# Designing a Minibinder Against a Probable Thymidylate Kinase: A Mutation-by-Mutation Review

The target is a probable thymidylate kinase from Nitrososphaerota; the sequence used may be only one domain of it. Enzymes of this family add a phosphate to thymidine monophosphate. The binder is a 65-residue minibinder. All structures and binding outcomes here are computed, and none has been tested in an experiment.

Target sequence: MIVTLEGTDQAGKGTQAAMLARALRRRGTPCALFSLPDYATPVGRVLRSILGSRRAVPPQAIHALMSANRWEVLPRLERALSSGRLAIMDRYYHSNVAYGTANGLRRAWLESLDAGLPRSDIVILLDSGGAESFRRKPARRDRFERDAEFLRRVSRAYRRMARRGRWLVIDASLPRGDIHAQVLRAVTRRL

Starting binder sequence: SYFDFDDEKDLKKLIFLVLKVFFEARGQEFNADKFEDNYEKVLKLFEKFLYNQDDYFKEFIKILR

The two are predicted to dock like this:
Amino acid sequence: MIVTLEGTDQAGKGTQAAMLARALRRRGTPCALFSLPDYATPVGRVLRSILGSRRAVPPQAIHALMSANRWEVLPRLERALSSGRLAIMDRYYHSNVAYGTANGLRRAWLESLDAGLPRSDIVILLDSGGAESFRRKPARRDRFERDAEFLRRVSRAYRRMARRGRWLVIDASLPRGDIHAQVLRAVTRRL
Amino acid sequence: SYFDFDDEKDLKKLIFLVLKVFFEARGQEFNADKFEDNYEKVLKLFEKFLYNQDDYFKEFIKILR
């Protein structure tokens, strides 16, 4: 079983993935947690260097590298699944489509990069509605406004994907424990 | 510790790694000697793959298999 958490960086996916993993282990459900991009792999180290650089990089290259990083992780994911563990994905191939289409890239091309990866059984969108991103970044007004527009496009892409895929959508502005209770209930119902 | 994207040696290593990963994902063997021998053609095709966003993987197979 693959359970995937999606959403923008400020949606709290990492926290919720860790809370879910802890709760499942306490219930006797063996699980493995994967955070993507995995910056510790060969491709992941290149991604970290690029994303930390002041130099502009074409979004096509970034999204191709993001996909390659998922394929690098695949053997570890497959070993976890074959050993009977539930895989918790902190981002998966859905992020490439949401962020890539927000960057103006073709959905069909983005999907073709990840075609053949194991599919998620449960996808949970932590939806901030775009408003959450404004609360944390008043550093520069012009940069803040550009970031806000991009994040609104990403949020819209996620919502379209969630409707089409009938994902569970949870309001990311809820208290952390309330989000966790909904996530855990959705997963344990499918066990 | 990190790739320098302006270093042509690092760019070549990146393209090699990405294509090798995608070949393996499709059950294809990646021929490193053909990559070296055809790098200028591979570089141009990789740019088309990225910027045109068409599926050029069959063309990569013809060059690198």

The site is mostly helical. Its nonpolar side includes the target's Pro42, Val43, Val46, Ile50, Ala61, Leu65, Ala68 and Trp71, with Trp109 and Leu113 further along. Polar and charged residues edge it, notably Arg55 and Arg106, both in loops. The starting binder meets this surface with an N-terminal loop (Phe3, Phe5, Asp6), a first helix (Leu14, Leu17, Val21, Phe22, Ala25), and the end of a second helix with the loop after it (Phe49 to Asp54). Each mutant below is compared with the working design, meaning the best binder so far.

## 1. Asp54Phe

Binder Asp54 sits in the loop after the second helix and forms a salt bridge with target Arg106. The mutation replaces that charge with an aromatic ring.

The mutant is predicted to bind more tightly, and Phe54 enters the working design. The new ring only grazes Trp109, while Phe3 gains contact with Ala61 and Asp4 with Ala56. Phe49's backbone hydrogen bond to Trp109 and Tyr51's contact with Pro58 are lost. These contacts don't explain the gain.

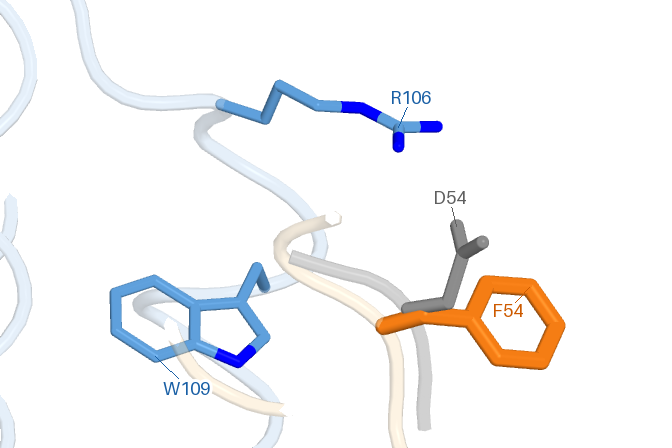
Asp54Phe on the binder, near target residues Arg106 and Trp109; old side chain gray, new one orange, target residues blue. These views use one predicted model apiece and draw its polar contacts as dashes; the text follows the consensus of the predictions, so the two can differ.

## 2. Asp55Glu

Asp55, next along the same loop, lightly touches Trp109 and Ser112. Glutamate keeps the negative charge but is one carbon longer.

This mutant is predicted to bind far more weakly, so Asp55 stays. The model no longer places the binder with confidence. Since charge is conserved, the added length may be the problem, though such slight contacts are thin evidence.

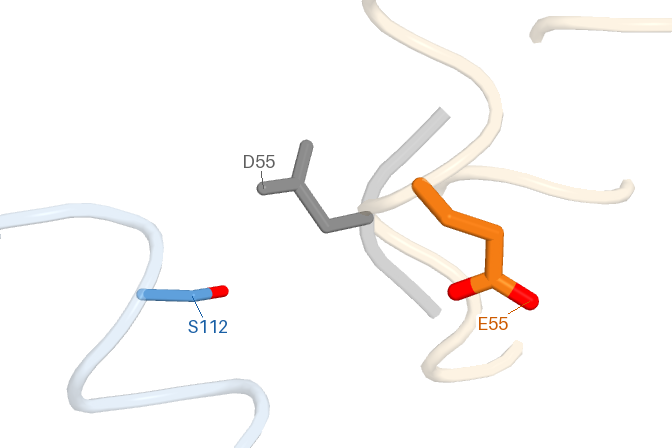
Asp55Glu on the binder, near target residue Ser112.

## 3. Phe5Ile and Phe22Leu

Two mutations come together here. Phe5, in the N-terminal loop, lightly touches Arg55. Phe22, on the first helix, lies against Ser67, Ala68 and Trp71. Both aromatic rings become smaller aliphatic side chains.

The double mutant is predicted to bind much more weakly, and the working design is unchanged. Neither new residue has a reliable position to interpret. Losing two rings may cost nonpolar contact, but this pair can't show which mutation matters.

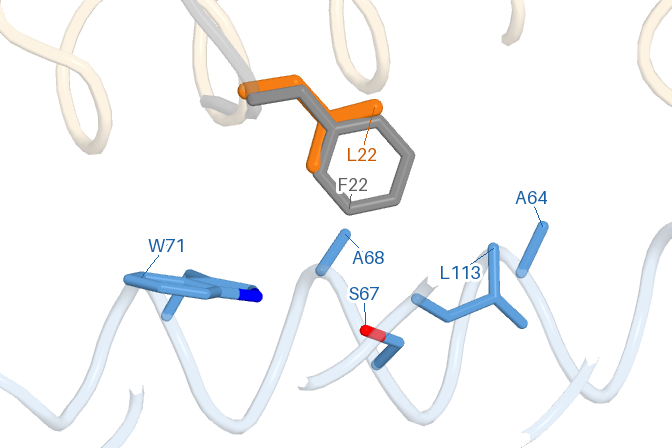
Phe22Leu on the binder, near target residues Ala64, Ser67, Ala68, Trp71 and Leu113.

## 4. Phe22Ile and Phe54Lys

Phe22 changes again, this time to isoleucine, and Phe54 becomes lysine. Phe22 still packs against Ser67, Ala68 and Trp71; Phe54 only skims Trp109.

Predicted binding is far weaker, and both phenylalanines remain. The modeled complex again lacks a dependable arrangement. Lysine would bring positive charge to a region that contains Arg106, which may be unfavorable, but the two effects are not separated here.

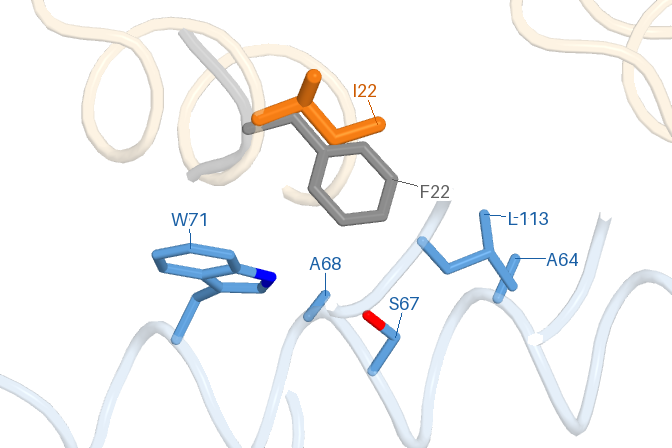
Phe22Ile on the binder, laid onto the earlier design's pose, near target residues Ala64, Ser67, Ala68, Trp71 and Leu113.

## 5. Val21Ser

Val21 neighbors Phe22 on the first helix and rests against Ala68 and Glu72. Serine is smaller and brings a polar hydroxyl.

The mutant is predicted to bind far more weakly, and Val21 is retained. No trustworthy placement survives from which to read new contacts. A likely reason is that serine offers less nonpolar surface to a patch that includes Ala68.

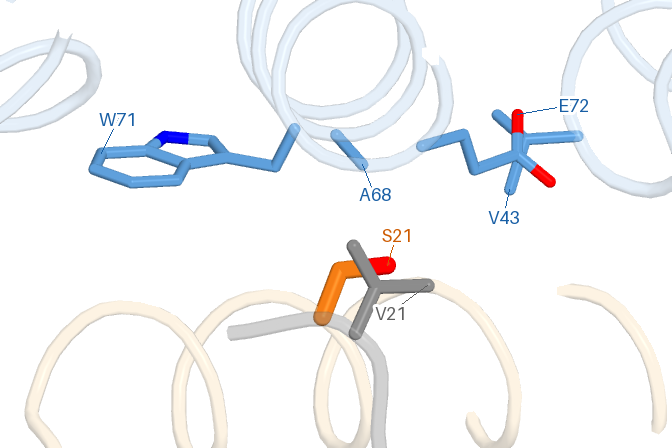
Val21Ser on the binder, near target residues Val43, Ala68, Trp71 and Glu72.

## 6. Phe49Leu

On the second helix, Phe49 packs against Trp109 and Leu113. Leucine remains hydrophobic but has no aromatic ring.

The prediction is again much weaker binding, so the working design keeps Phe49. The model gives no confident placement for the mutant. Leucine's smaller, non-aromatic side chain probably covers Trp109 and Leu113 less well.

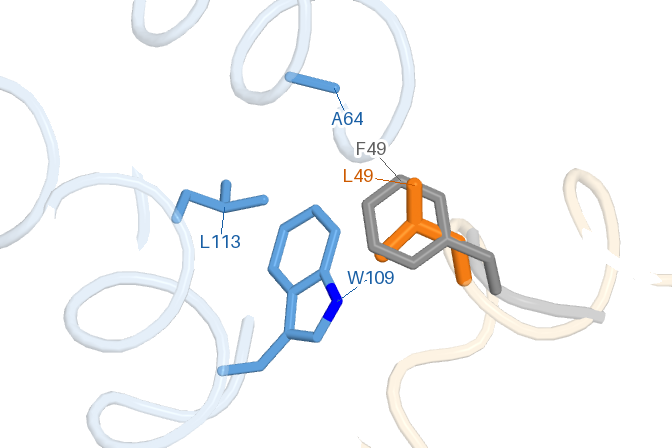
Phe49Leu on the binder, near target residues Ala64, Trp109 and Leu113.

## 7. Asp4Ala

Asp4 lies in the N-terminal loop, in contact with Ala56. Alanine removes its carboxylate and shortens the side chain.

This mutant is predicted to bind more weakly, and Asp4 stays. Ala4 makes only a faint contact with Arg55. The lost negative charge may matter near this positively charged arginine, although the working design's model shows no salt bridge between them at this stage.

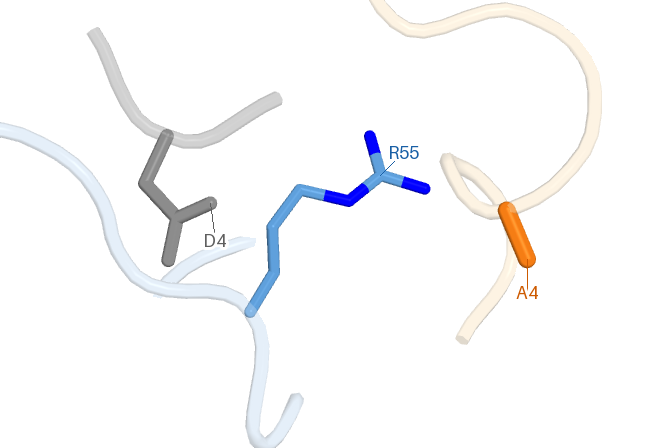
Asp4Ala near target residue Arg55, with the old binder laid onto the new pose.

## 8. Tyr51Phe

Tyr51 is on the second helix. It touched Pro58 in the starting design but has no steady target contact in the current one. The mutation removes only its hydroxyl group.

The mutant is predicted to bind far more tightly, and Phe51 joins Phe54 in the working design. Phe51 now packs against Pro58 and Gln60. At the other end of the binder, Tyr2 reaches Gly52 and Ser53, and Phe3 regains Val46 while leaving Ala61. Asp4 loses Ala56, and Leu17 loses Val43. The less polar ring plausibly suits Pro58 better.

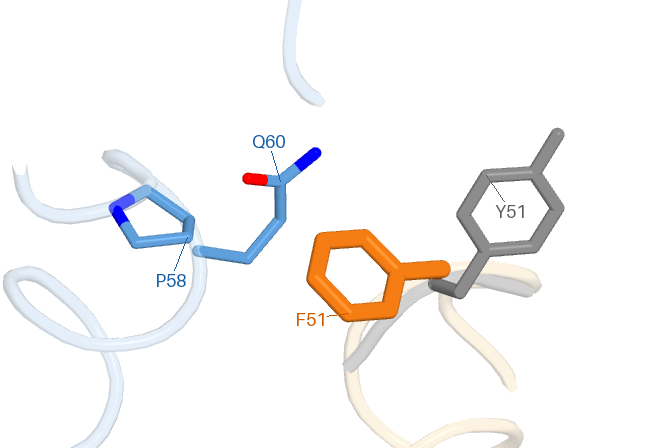
Tyr51Phe on the binder, near target residues Pro58 and Gln60.

## 9. Leu11Arg

Leu11, on the first helix, has no steady contact with the target. Arginine exchanges a hydrophobic side chain for a long, positively charged one.

Predicted binding is tighter, and Arg11 is carried forward. Yet the new residue has no steady target contact either, so the interface offers no explanation for the gain.

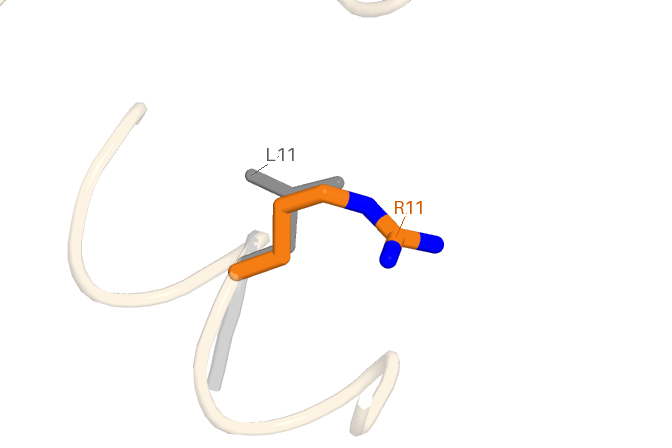
Leu11Arg on the binder; no target residue is close enough to be drawn.

## 10. Phe22Ile

This mutation now appears alone. In the current working design, Phe22 packs against Leu113 as well as Ser67, Ala68 and Trp71.

The mutant is predicted to bind far more weakly, and Phe22 stays. The binder's position is once more unreliable. This shows that Phe22Ile is damaging by itself, at least in this background; isoleucine probably fills less of the space beside Trp71 and its neighbors.

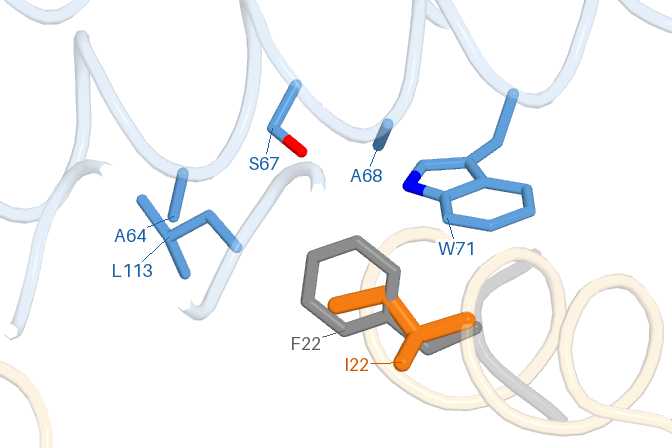
Phe22Ile on the binder, near target residues Ala64, Ser67, Ala68, Trp71 and Leu113.

## 11. Phe22Leu

Leucine, seen earlier beside Phe5Ile, is now tested alone at position 22. The residue it replaces has the same four contacts: Ser67, Ala68, Trp71 and Leu113.

Again, the mutant is predicted to bind much more weakly and is set aside. This time the contacts can be read: Leu22 keeps Trp71 but loses the other three. The smaller side chain, without a ring, likely cannot cover the whole patch.

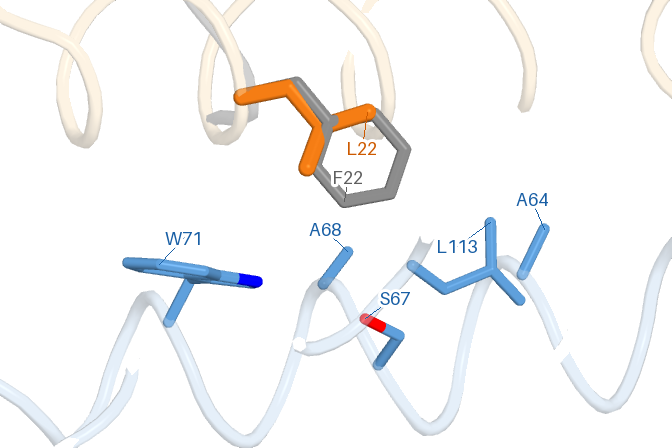
Phe22Leu on the binder, near target residues Ala64, Ser67, Ala68, Trp71 and Leu113.

## 12. Phe3Ile

Phe3, in the N-terminal loop, packs against Val46, Ser49 and Ile50, and its backbone hydrogen-bonds to Ser49. Isoleucine keeps the position hydrophobic but removes the ring.

The mutant is predicted to bind far more weakly, leaving Phe3 in place. Ile3 retains Val46 and the backbone bond, but not the packing on Ser49 and Ile50. Ser1 gains a backbone hydrogen bond to Ser49 and Leu17 regains Val43, while Tyr2 loses Ser53 and Phe22 loses Leu113. Reduced hydrophobic coverage is a plausible cause.

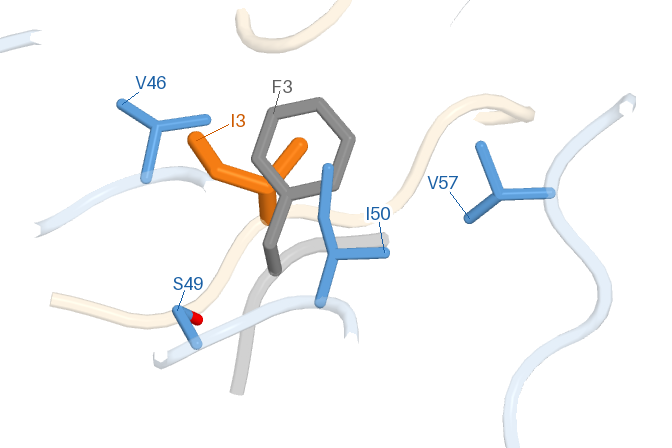
Phe3Ile on the binder, near target residues Val46, Ser49, Ile50 and Val57.

## 13. Phe3Ser

The same phenylalanine, with the same contacts, now becomes serine, which is small and polar.

The mutant is predicted to bind more weakly, and Phe3 remains. Ser3 has no steady target contact; Tyr2's contact with Ser53 and Asp4's salt bridge with Arg55 also disappear. Losing a large nonpolar side chain fits the decline, but the contacts don't explain why serine is predicted to do less harm than isoleucine.

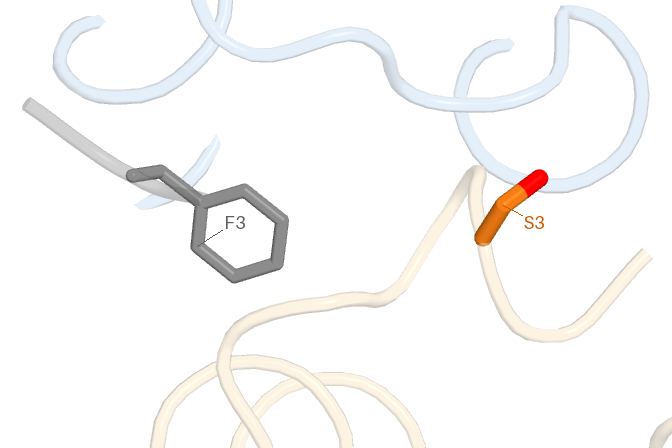
Phe3Ser with the old binder laid onto the new pose; no target residue is close enough to be drawn.

## 14. Asp4Gly

In the current working design, Asp4 packs against Arg55 and forms a salt bridge with it. Glycine removes the side chain altogether.

Predicted binding is much weaker, and Asp4 is kept. Gly4 merely skims Arg55, Ala56 and Val57. Nearby, Tyr2 loses Ser53, and Phe3 loses both Val46 and its backbone bond to Ser49. Removing the negative charge opposite Arg55 probably contributes, in line with the weaker prediction for alanine.

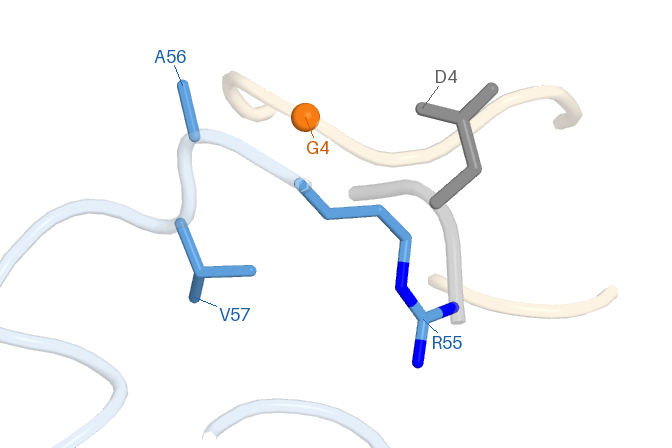
Asp4Gly near target residues Arg55, Ala56 and Val57, with the old binder laid onto the new pose.

## 15. Leu50Asn and Phe51Gln

Two neighbors on the second helix change together. Leu50 packs against Gln60, Ala61 and Trp109; Phe51 packs against Pro58 and Gln60. Both become polar amides.

The double mutant is predicted to bind far more weakly, and neither mutation is adopted. Its modeled placement cannot be trusted. Polar side chains probably suit Ala61 and Pro58 poorly, but the loss cannot be divided between the two positions.

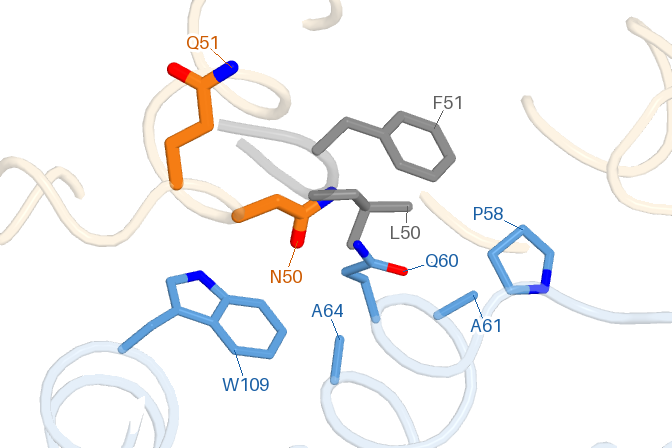
Leu50Asn and Phe51Gln on the binder, near target residues Pro58, Gln60, Ala61, Ala64 and Trp109.

## 16. Tyr2His

Tyr2, near the start of the N-terminal loop, packs against Ser49, Gly52 and Ser53. Histidine is a smaller, more polar ring.

Predicted binding is about the same, so the working design keeps Tyr2. His2 only lightly touches Ser49. The tyrosine's wider contact therefore seems to add little, perhaps because this part of the target is small and polar.

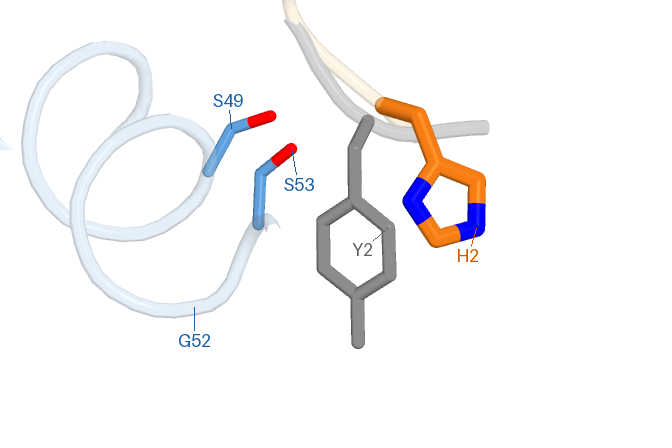
Tyr2His on the binder, near target residues Ser49, Gly52 and Ser53.

## 17. Tyr2Asp and Arg26Lys

Tyr2, with those same contacts, becomes aspartate. Alongside it, Arg26 on the first helix, which lightly touches Ser112 and Leu113, becomes lysine.

The double mutant is predicted to bind more tightly, and both mutations enter the working design. Asp2 keeps only Ser53, while the Lys26 side chain hydrogen-bonds to the backbone of Ala115. Phe3 no longer packs on Ser49. The new hydrogen bond may help, but the pair does not reveal which mutation brings the gain.

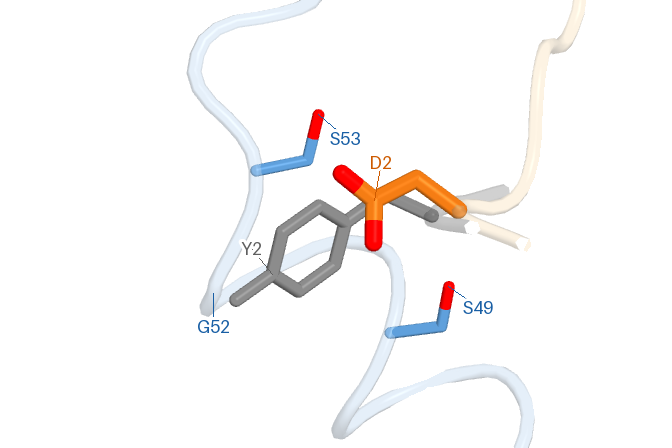
Tyr2Asp on the binder, near target residues Ser49, Gly52 and Ser53.

## 18. Phe3Ile and Val21Ser

Two mutations seen singly before are now combined. Phe3 packs against Val46 and Ile50 and keeps its backbone bond to Ser49; Val21 packs against Ala68, Trp71 and Glu72.

Predicted binding is far weaker, and the working design stands. The model finds no convincing placement. This agrees with each single mutant's result in its earlier background, and reduced nonpolar contact at both sites is a likely reason.

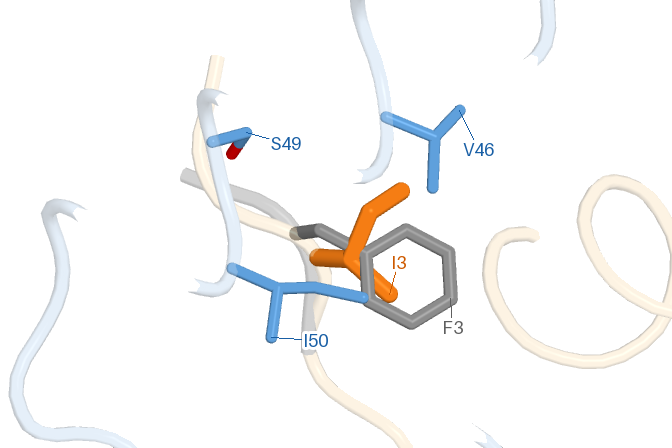
Phe3Ile on the binder, near target residues Val46, Ser49 and Ile50.

## The best design

The best design is the one reached with Tyr2Asp and Arg26Lys. It also carries Leu11Arg, Tyr51Phe and Asp54Phe, and is predicted to bind far more tightly than the starting binder.

Best binder sequence: SDFDFDDEKDRKKLIFLVLKVFFEAKGQEFNADKFEDNYEKVLKLFEKFLFNQFDYFKEFIKILR

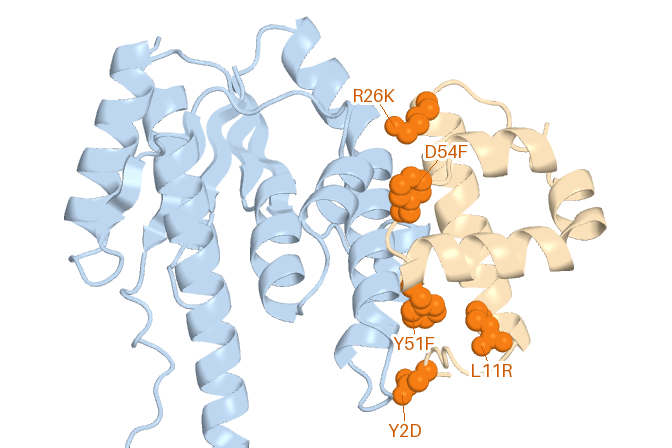
The whole complex, with the target pale blue, the binder pale orange, and side chains that differ from the start as orange spheres.

## What this target wants from a binder

The predictions favor a hydrophobic core with aromatic rings at particular positions. Phe22 should cover the patch around Ala68 and Trp71; leucine and isoleucine each fail there alone. Phe49 serves Trp109 and Leu113, where leucine is a poor substitute. Phe3 is favored beside Val46 and Ile50 over both isoleucine and serine. Val21 should stay nonpolar against Ala68 and Trp71, as serine is costly.

At position 51, phenylalanine is favored over tyrosine against Pro58. Leu50 also looks worth keeping nonpolar, though its only test came with a second mutation.

Charge matters at the edge. The predictions favor Asp4 opposite Arg55, with alanine and glycine both weaker. Asp55 should not be lengthened to glutamate. The salt bridge to Arg106, by contrast, appears dispensable, since Phe54 is preferred to Asp54.

Position 2 is more forgiving: histidine changes little, and aspartate is acceptable alongside Lys26. Arg11 is favored for reasons the contacts do not show. Above all, the predictions advise against trimming the buried rings or placing small polar side chains in the nonpolar core.